# Designing a minibinder against serine/arginine repetitive matrix protein 1

The target was serine/arginine repetitive matrix protein 1, possibly a single domain of it. Its binding site comprised a helical stretch near the end of the chain, the tail that follows, and a loop from earlier in the sequence.

Target sequence: MTAADTAERFRAAVEKRELASMEALFTENVRLLSPVKFTPFEGRPMVLGLFGVLLRTFQDFRYIGHFEGAALTSTDDTEQPSEILLFKAAVDGKEIHGIDLLQFDEDGLIKEFTVMVRPMSAVQALGAAVLAGLTEDGMA

Starting minibinder, 87 residues: SENDLFSLDLLVDIAKKEKEKHPNASDEYYKRFGRKMMMFVLAPENEEDEEKQKRLGKEFEKELAKLMKKGDMKGIRKLIKKFMELR

Folding the sequences together gives this model.
Amino acid sequence: MTAADTAERFRAAVEKRELASMEALFTENVRLLSPVKFTPFEGRPMVLGLFGVLLRTFQDFRYIGHFEGAALTSTDDTEQPSEILLFKAAVDGKEIHGIDLLQFDEDGLIKEFTVMVRPMSAVQALGAAVLAGLTEDGMA
Amino acid sequence: SENDLFSLDLLVDIAKKEKEKHPNASDEYYKRFGRKMMMFVLAPENEEDEEKQKRLGKEFEKELAKLMKKGDMKGIRKLIKKFMELR
């Protein structure tokens, strides 16, 4: 599966709010770098649990563009295939404007996922929703 | 730092909303909520004393759960302020 195929399947899964469709798109040891805490969320089960919260948290979610390229991940010393998906949404009445940086392994699976969000009030609303959602779901 | 993301007022509001949404939640539920708040907000990532971090986390989650069950928002504010100052 190519990185482009994976990115398109990921976008479709988010648009359809289909969590089950996301599992096959991530590596087992995927890392998600969140705007709400410094340390990444680690591993496919944790990252899927987080997307379960995110998919029910975002209101009026839509992708508004994308970019393709190559970049270093937080851990690799060589550039990896990478895609940036631009989005807008709302959380608790706060408008969110952000990007999803997807970075892929040699098999085209997502090995690292970085979310960046603006403005400060949107990041705060997202952090509150993540804290609540992970508590409700019994996440570690 | 990550602490600037969540002010004392915001953290108290988060706890208030959580109590409103889950007013009759179990002790275990509120302990889990306290554990997430400690992990995301109150404990720094670079704290090297693991035993201290575990002890503070256990103290915080226990006391927060007790106050959450009572709906004691003034007590919750005092508790969160105390732990913000220990960081």
């Amino acid at each position: 599966m190519t990185a482009a195929d994976t990115a398109e399947r990921f976008r479709a899964a988010v648009e359809k709010r289909e969590l089950a469709s996301m599992e096959a798109l991530f590596t087992e040891n995927v890392r998600l770098l969140s705007p709400v805490k410094f340390t990444p969320f680690e591993g496919r089960p944790m990252v899927l649990g987080l997307f379960g919260v995110l998919l029910r948290t975002f209101q009026d979610f839509r992708y508004i563009g994308h970019f393709e390229g190559a970049a270093l991940t937080s851990t690799d010393d060589t550039e990896q295939p990478s895609e940036i998906l631009l989005f807008k949404a709302a959380v608790d009445g706060k408008e969110i404007h952000g990007i999803d940086l997807l970075q892929f392994d040699e098999d085209g699976l997502i090995k690292e996922f970085t979310v960046m969000v603006r403005p400060m009030s949107a990041v705060q609303a997202l952090g509150a929703a993540v804290l609540a959602g992970l508590t409700e779901d019994g996440m570690a | 730092s990550e602490n600037d993301l969540f002010s004392l007022d915001l953290l108290v509001d988060i706890a208030k909303k959580e109590k409103e949404k889950h007013p009759n939640a179990s002790d275990e539920y509120y302990k889990r909520f306290g554990r997430k708040m400690m992990m995301f907000v109150l404990a720094p990532e670079n704290e090297e004393d693991e035993e201290k971090q575990k002890r503070l986390g256990k103290e915080f989650e226990k006391e927060l759960a007790k106050l959450m069950k009572k709906g004691d928002m003034k007590g919750i504010r005092k508790l969160i302020k105390k732990f913000m100052e220990l960081r």

All structures and outcomes here were computed rather than measured, and real binding may differ. Each variant was made from the running best, initially the starting design.

1. F6Y and F40L changed the binder's opening loop and helix 2. Phe6 had touched target Gly127, and Phe40 target Lys37 and Leu131. The pair appeared highly beneficial to predicted binding and was carried forward. Tyr6 lay against target Gln124 and hydrogen-bonded to its backbone, while Leu40 still met Leu131. The new bond may have anchored the loop, although neither edit was tested alone.

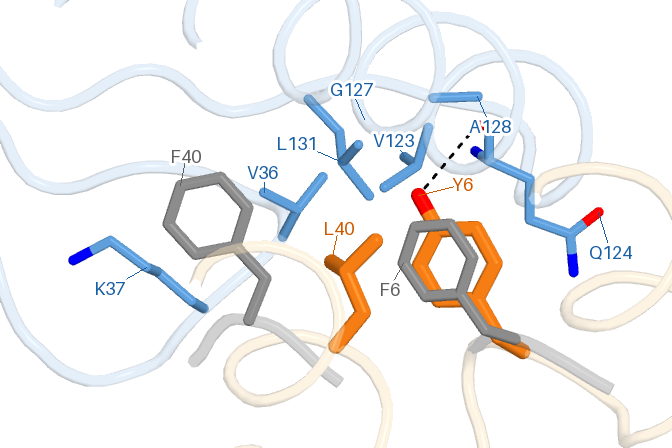
F6Y and F40L near target Lys37, Gln124, Gly127 and Leu131, with old side chains gray, new ones orange and target residues blue. These views use one predicted model apiece and draw its polar contacts as dashes; the text follows the consensus of the predictions, so the two can differ.

2. L10E put an acid in binder helix 1, where Leu10 had rested against target Gln124. The computed result was much weaker binding, and the edit was discarded. The variant could not be placed reliably on the target. Partly burying a charge in place of leucine was a plausible cost.

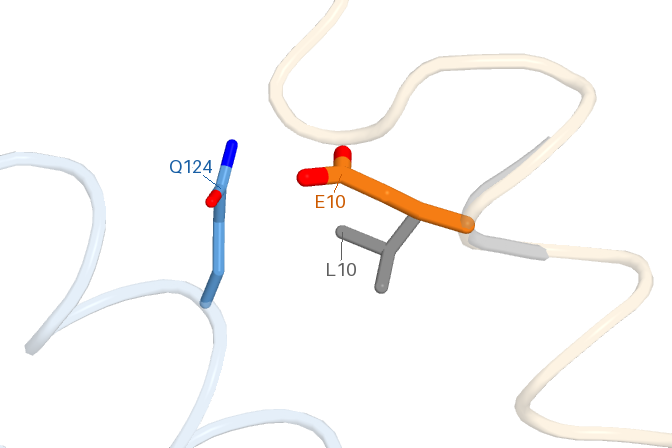
L10E beside target Gln124, with the variant laid onto the earlier pose.

3. F33R replaced a helix 2 ring that touched target Leu131, and E47D shortened a loop residue that grazed target Phe38. Set against the running best, the variant was far inferior in predicted binding and was dropped. No dependable binding arrangement emerged. Arginine probably suited the nonpolar Leu131 poorly, though E47D may have contributed.

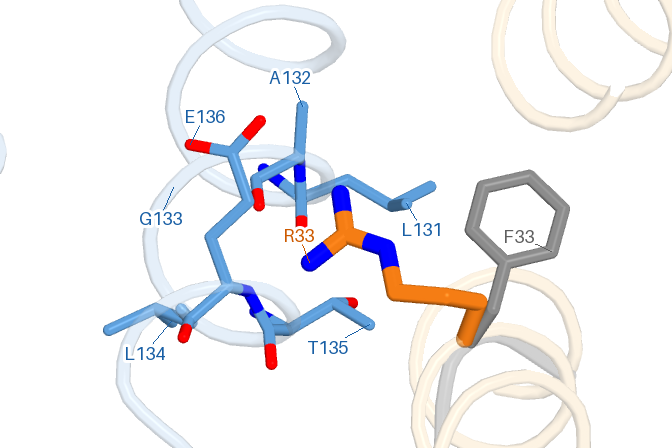
F33R near target Leu131 and Thr135, superimposed on the earlier pose.

4. K36L removed a helix 2 lysine that had touched target Leu134 and Met139 and hydrogen-bonded to the backbone of Met139 and Ala140. The predicted verdict was greatly improved binding, and the edit joined the running best. Leu36 nestled against target Leu134, Thr135 and Ala140. Binder Arg32 and Arg35 also reached Ala140, and binder Glu47 met target Thr39. Nonpolar packing here seemed worth more than the lysine's hydrogen bonds.

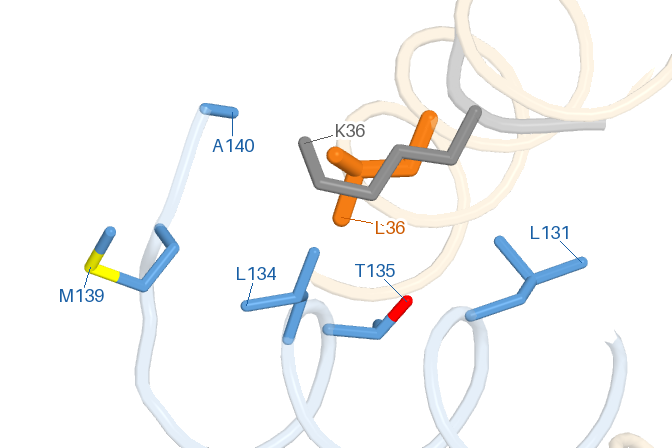
K36L among target Leu134, Thr135, Met139 and Ala140.

5. L36Y enlarged that leucine, while M37I altered its neighbor, which lay against target Leu131. Together they pushed predicted binding sharply downward and were not kept. Tyr36 made lysine's former backbone bonds and Ile37 still touched Leu131, but the contacts gained by binder Arg32, Arg35 and Glu47 vanished. The ring may have displaced the target's tail, and isoleucine's branching may have suited the helix less well.

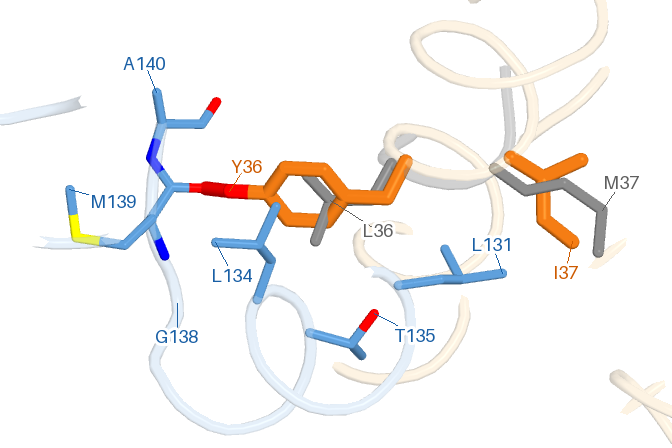
L36Y and M37I near target Leu131, Leu134, Met139 and Ala140.

6. Y29R and M37H changed helix 2, where Tyr29 had leaned on target Thr135 and Glu136, and Met37 on target Leu131. The pair greatly lowered predicted affinity and was set aside. Arg29 formed a salt bridge with Glu136 and His37 stayed against Leu131, but binder Tyr6 left target Gln124 for the backbone of target Val36. The salt bridge may have been outweighed by this rearrangement or by placing polar histidine against leucine.

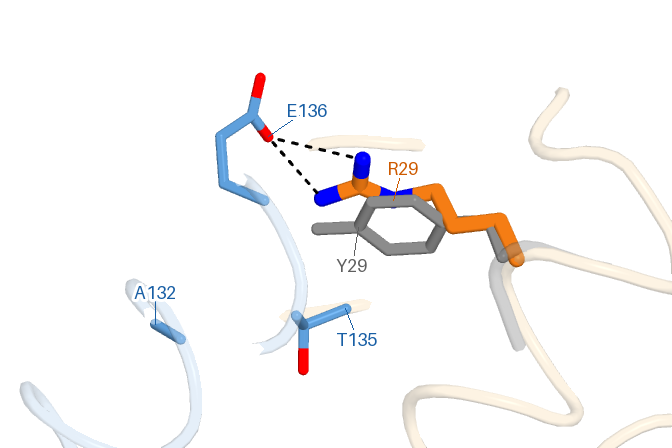
Y29R beside target Ala132, Thr135 and Glu136.

7. L36A trimmed the binder side chain that met target Leu134, Thr135 and Ala140. It appeared detrimental to predicted binding, so leucine stayed. Ala36 touched only target Leu131, and binder Arg32 lost Ala140, although Arg35 gained a bond to its backbone. Alanine was probably too small to fill the space.

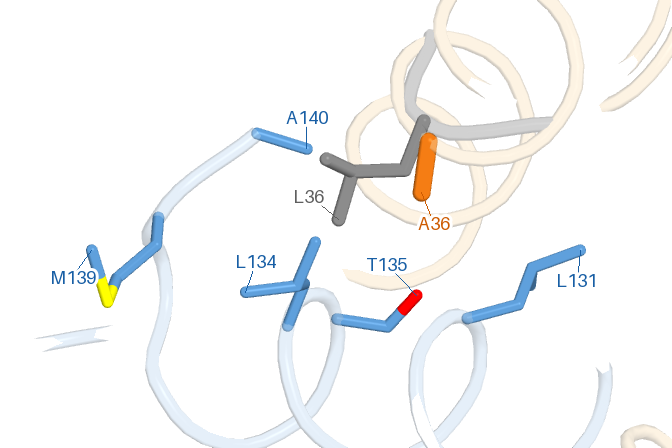
L36A with target Leu131, Leu134, Thr135 and Ala140.

8. E2L changed a residue in the binder's opening loop that had no lasting target contact. Weaker binding was computed, and Glu2 was retained. Leu2 made no lasting contact either, while binder Glu47 lost target Thr39. The contacts offered no clear explanation.

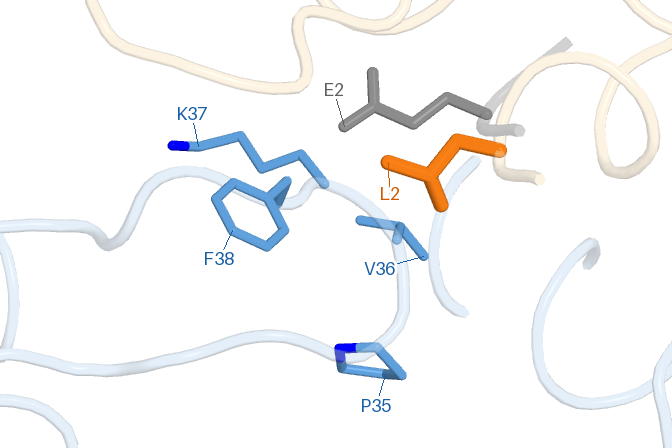
E2L with target Pro35, Val36, Lys37 and Phe38.

9. K58L and M84R altered binder helices 3 and 4, at positions without steady target contacts. Compared with the running best, the variant was superior in predicted binding, and both edits were carried forward. Neither new residue engaged the target. However, binder Met39 replaced Leu40 against target Lys37 and Phe41, binder Pro44 formed a backbone hydrogen bond with target Phe38, and binder Glu47 lost target Thr39. The benefit was presumably indirect, perhaps through a change in how the helices sat together.

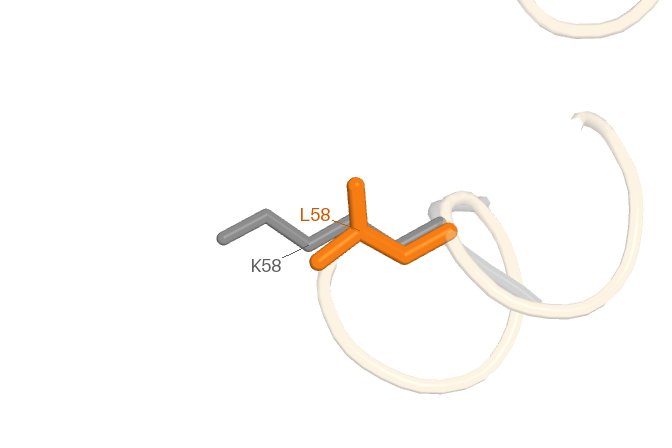
K58L, with no target residue close enough to be drawn.

10. Y6T removed the ring that bonded to target Gln124, and L40M replaced a leucine lying against target Gly127 and Leu131. The modelled verdict was greatly reduced binding, and neither edit was kept. Met40 touched target Lys37, Val130 and Leu131, but Thr6 had no steady partner, and binder Leu5 and Pro44 lost their backbone bonds. Threonine was probably too short to secure the loop, though methionine's share was unresolved.

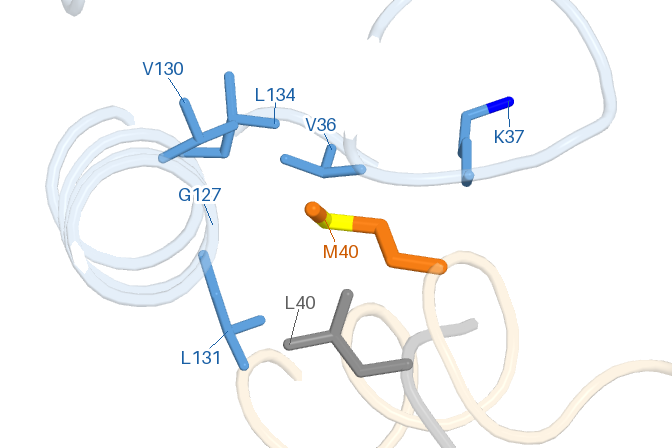
L40M near target Lys37, Val130 and Leu131, with the old binder laid onto the new pose.

11. L5Q changed a loop leucine that sat among target Val36, Met120, Val123 and Gln124. It drove predicted binding steeply downward and was rejected. Gln5 preserved a backbone hydrogen bond to Gln124 but none of the packing, and binder Tyr6 lost its own bond. This patch seemed to need a hydrophobic side chain.

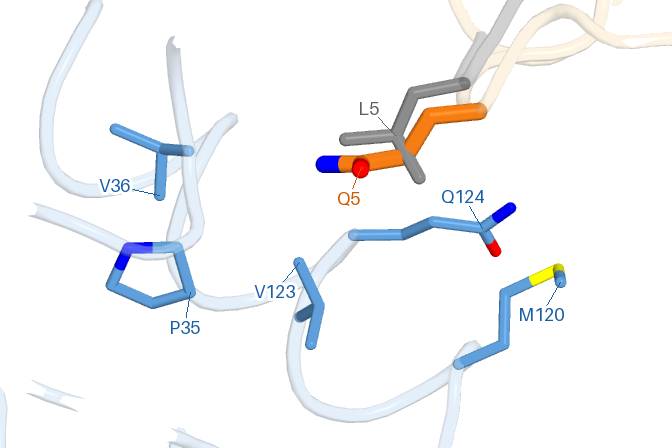
L5Q among target Val36, Met120, Val123 and Gln124.

12. L36Y, now alone, replaced a leucine that by this stage touched target Leu131, Leu134, Thr135 and Ala140. It lowered predicted affinity, leaving the running best unchanged. Tyr36 exchanged Ala140 for target Met139 and bonded to its backbone, while binder Arg32 and Arg35 lost Ala140. The larger ring probably disturbed the fit of the tail.

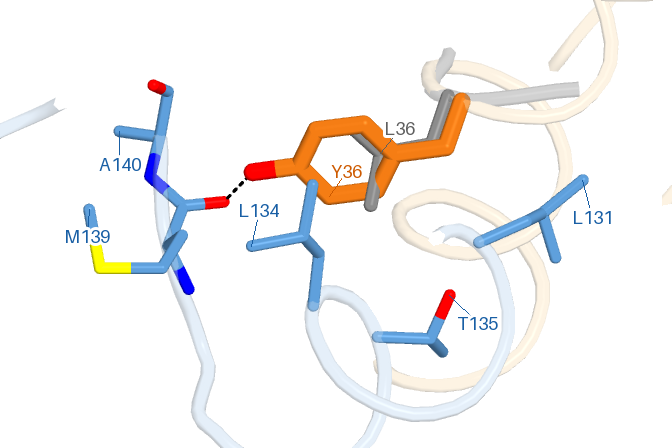
L36Y beside target Leu131, Leu134, Met139 and Ala140.

13. Y6F removed the hydroxyl from the tyrosine bonded to target Gln124, and R35L replaced a helix 2 arginine touching target Ala140. The pair appeared harmful to predicted binding and was dropped. Phe6 touched target Val36 and Gln124 without the hydrogen bond, Leu35 scarcely reached Ala140, and binder Pro44 lost its backbone bond. This fitted a role for the hydroxyl without isolating it.

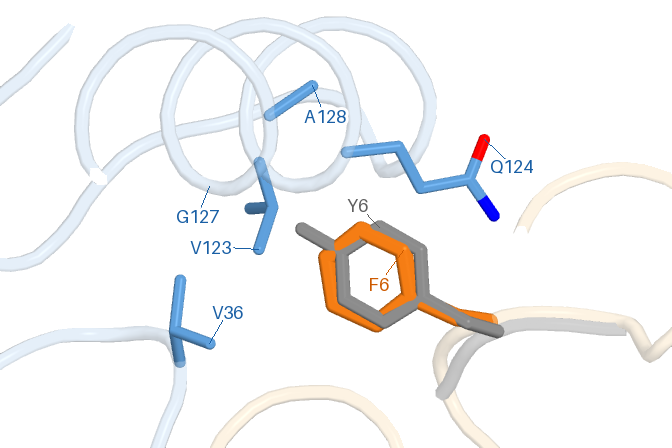
Y6F near target Val36, Val123 and Gln124.

14. E18F changed a helix 1 residue that brushed target Ala132 and Thr135. Alongside it, R32S shortened a helix 2 arginine that bonded to the Thr135 backbone and touched target Gly138 and Ala140. Much weaker binding was computed, and both were discarded. Phe18 settled against Ala132 and Thr135, but Ser32 made only glancing contact. Losing arginine's reach plausibly cost more than the ring supplied.

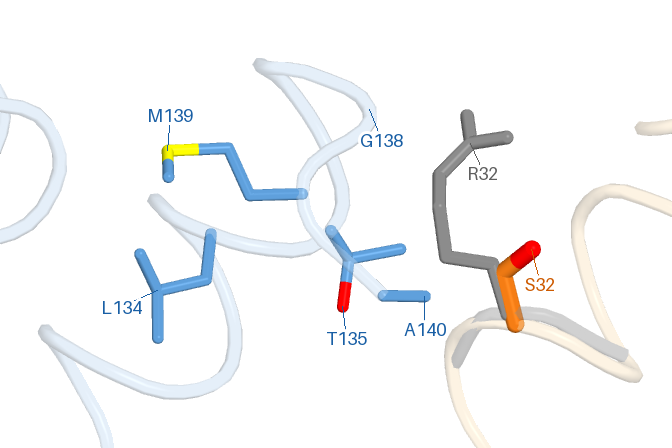
R32S with target Thr135, Gly138 and Ala140.

15. F33Y and L36Y placed two tyrosines in helix 2. Both old residues had touched target Leu131 and Thr135, and Leu36 also Leu134 and Ala140. Against the running best, predicted binding was inferior, and the variant was set aside. Tyr33 kept its predecessor's partners and Tyr36 bonded to the tail's backbone, but binder Arg35 lost Ala140 and Leu40 lost Leu131. Since L36Y alone fared similarly, it may have accounted for the decline.

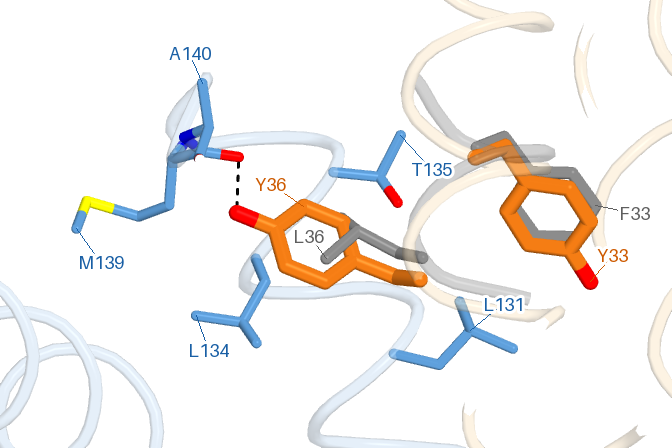
F33Y and L36Y near target Leu131, Thr135, Met139 and Ala140.

16. H22Y replaced a binder loop histidine that touched and hydrogen-bonded to target Glu136. The predicted verdict was essentially unchanged binding, and His22 stayed. Tyr22 reproduced both interactions, suggesting that either polar ring could serve.

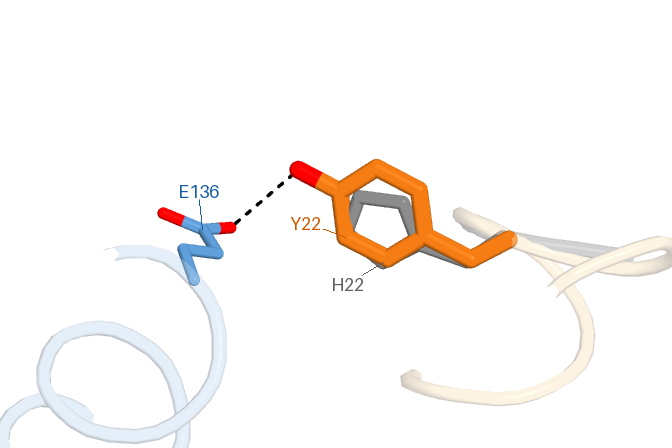
H22Y beside target Glu136.

17. Y6N and L40K replaced the tyrosine at target Gln124 and the leucine at target Gly127 and Leu131. They pushed expected binding far downward and were rejected. Asn6 had no stable contact, Lys40 kept only Leu131, and binder Leu5 lost target Val36 and its backbone bond. A loosened loop and a charge beside a nonpolar surface could both have contributed.

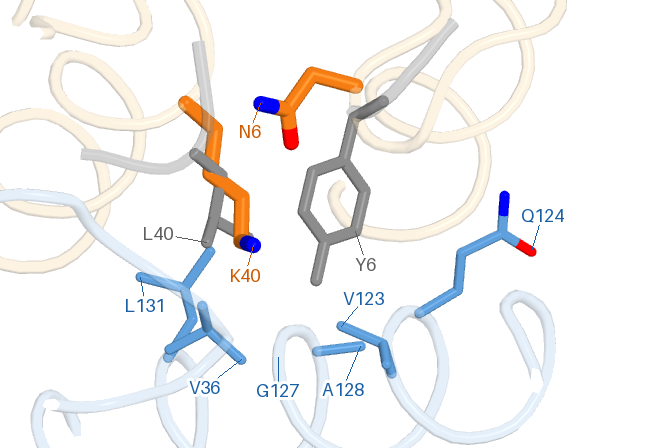
Y6N and L40K with target Val36, Gln124, Gly127 and Leu131.

18. Y6E and F33L removed two binder rings, the first at target Gln124 and the second at target Leu131 and Thr135. They greatly lowered predicted affinity and were not adopted. The binder shifted on the target, Glu6 found no steady partner, and binder Leu33, Leu36 and Met37 were all out of contact with Leu131. Either ring may have helped hold the earlier position.

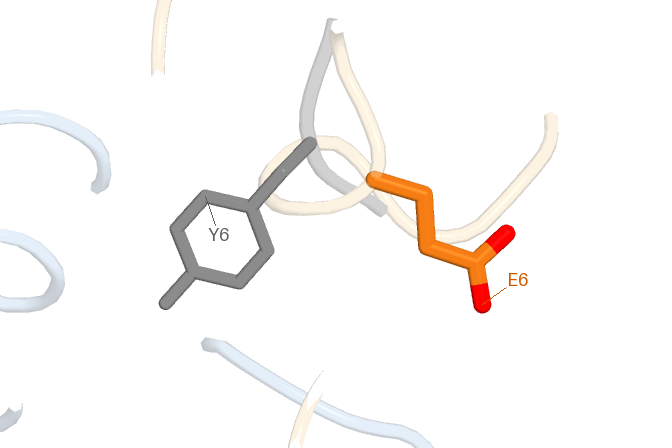
Y6E, with the old binder laid onto the new pose and no target residue near enough to draw.

The overall best was variant 9, carrying F6Y, K36L, F40L, K58L and M84R. Its predicted binding was far better than that of the starting design, and its interface was modelled with confidence.

Final sequence: SENDLYSLDLLVDIAKKEKEKHPNASDEYYKRFGRLMMMLVLAPENEEDEEKQKRLGLEFEKELAKLMKKGDMKGIRKLIKKFRELR

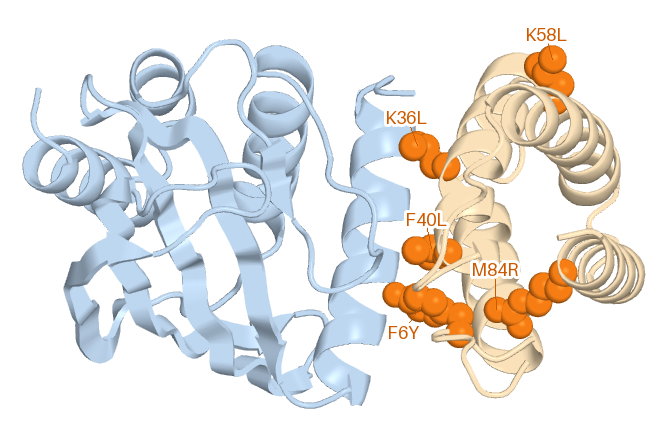
The final complex, with the target pale blue, the binder pale orange and side chains that differ from the start as orange spheres.

The predictions favored a binder that covered the target's helical stretch and tail with largely nonpolar side chains. In the opening loop, they preferred hydrophobic Leu5 against target Val36, Met120 and Val123, and Tyr6 bonded to the backbone of target Gln124, with Leu10 nearby in helix 1. In helix 2, Phe33, Leu36, Met37 and Leu40 surrounded target Leu131, and leucine at position 36 outperformed lysine, alanine and tyrosine. Polar contacts bordered this core: the binder's long Arg32 reached the backbone of target Thr135, while Lys21 and a hydrogen-bonding ring at position 22 met target Glu136.

The predictions disfavored glutamine at binder position 5, glutamate at 10 and leucine at 2. Replacing Tyr6, Arg32, Phe33, Met37 or Leu40 also fared poorly, although only paired edits tested these. Overall, they favored preserving snug hydrophobic packing over trading it for an extra hydrogen bond or salt bridge.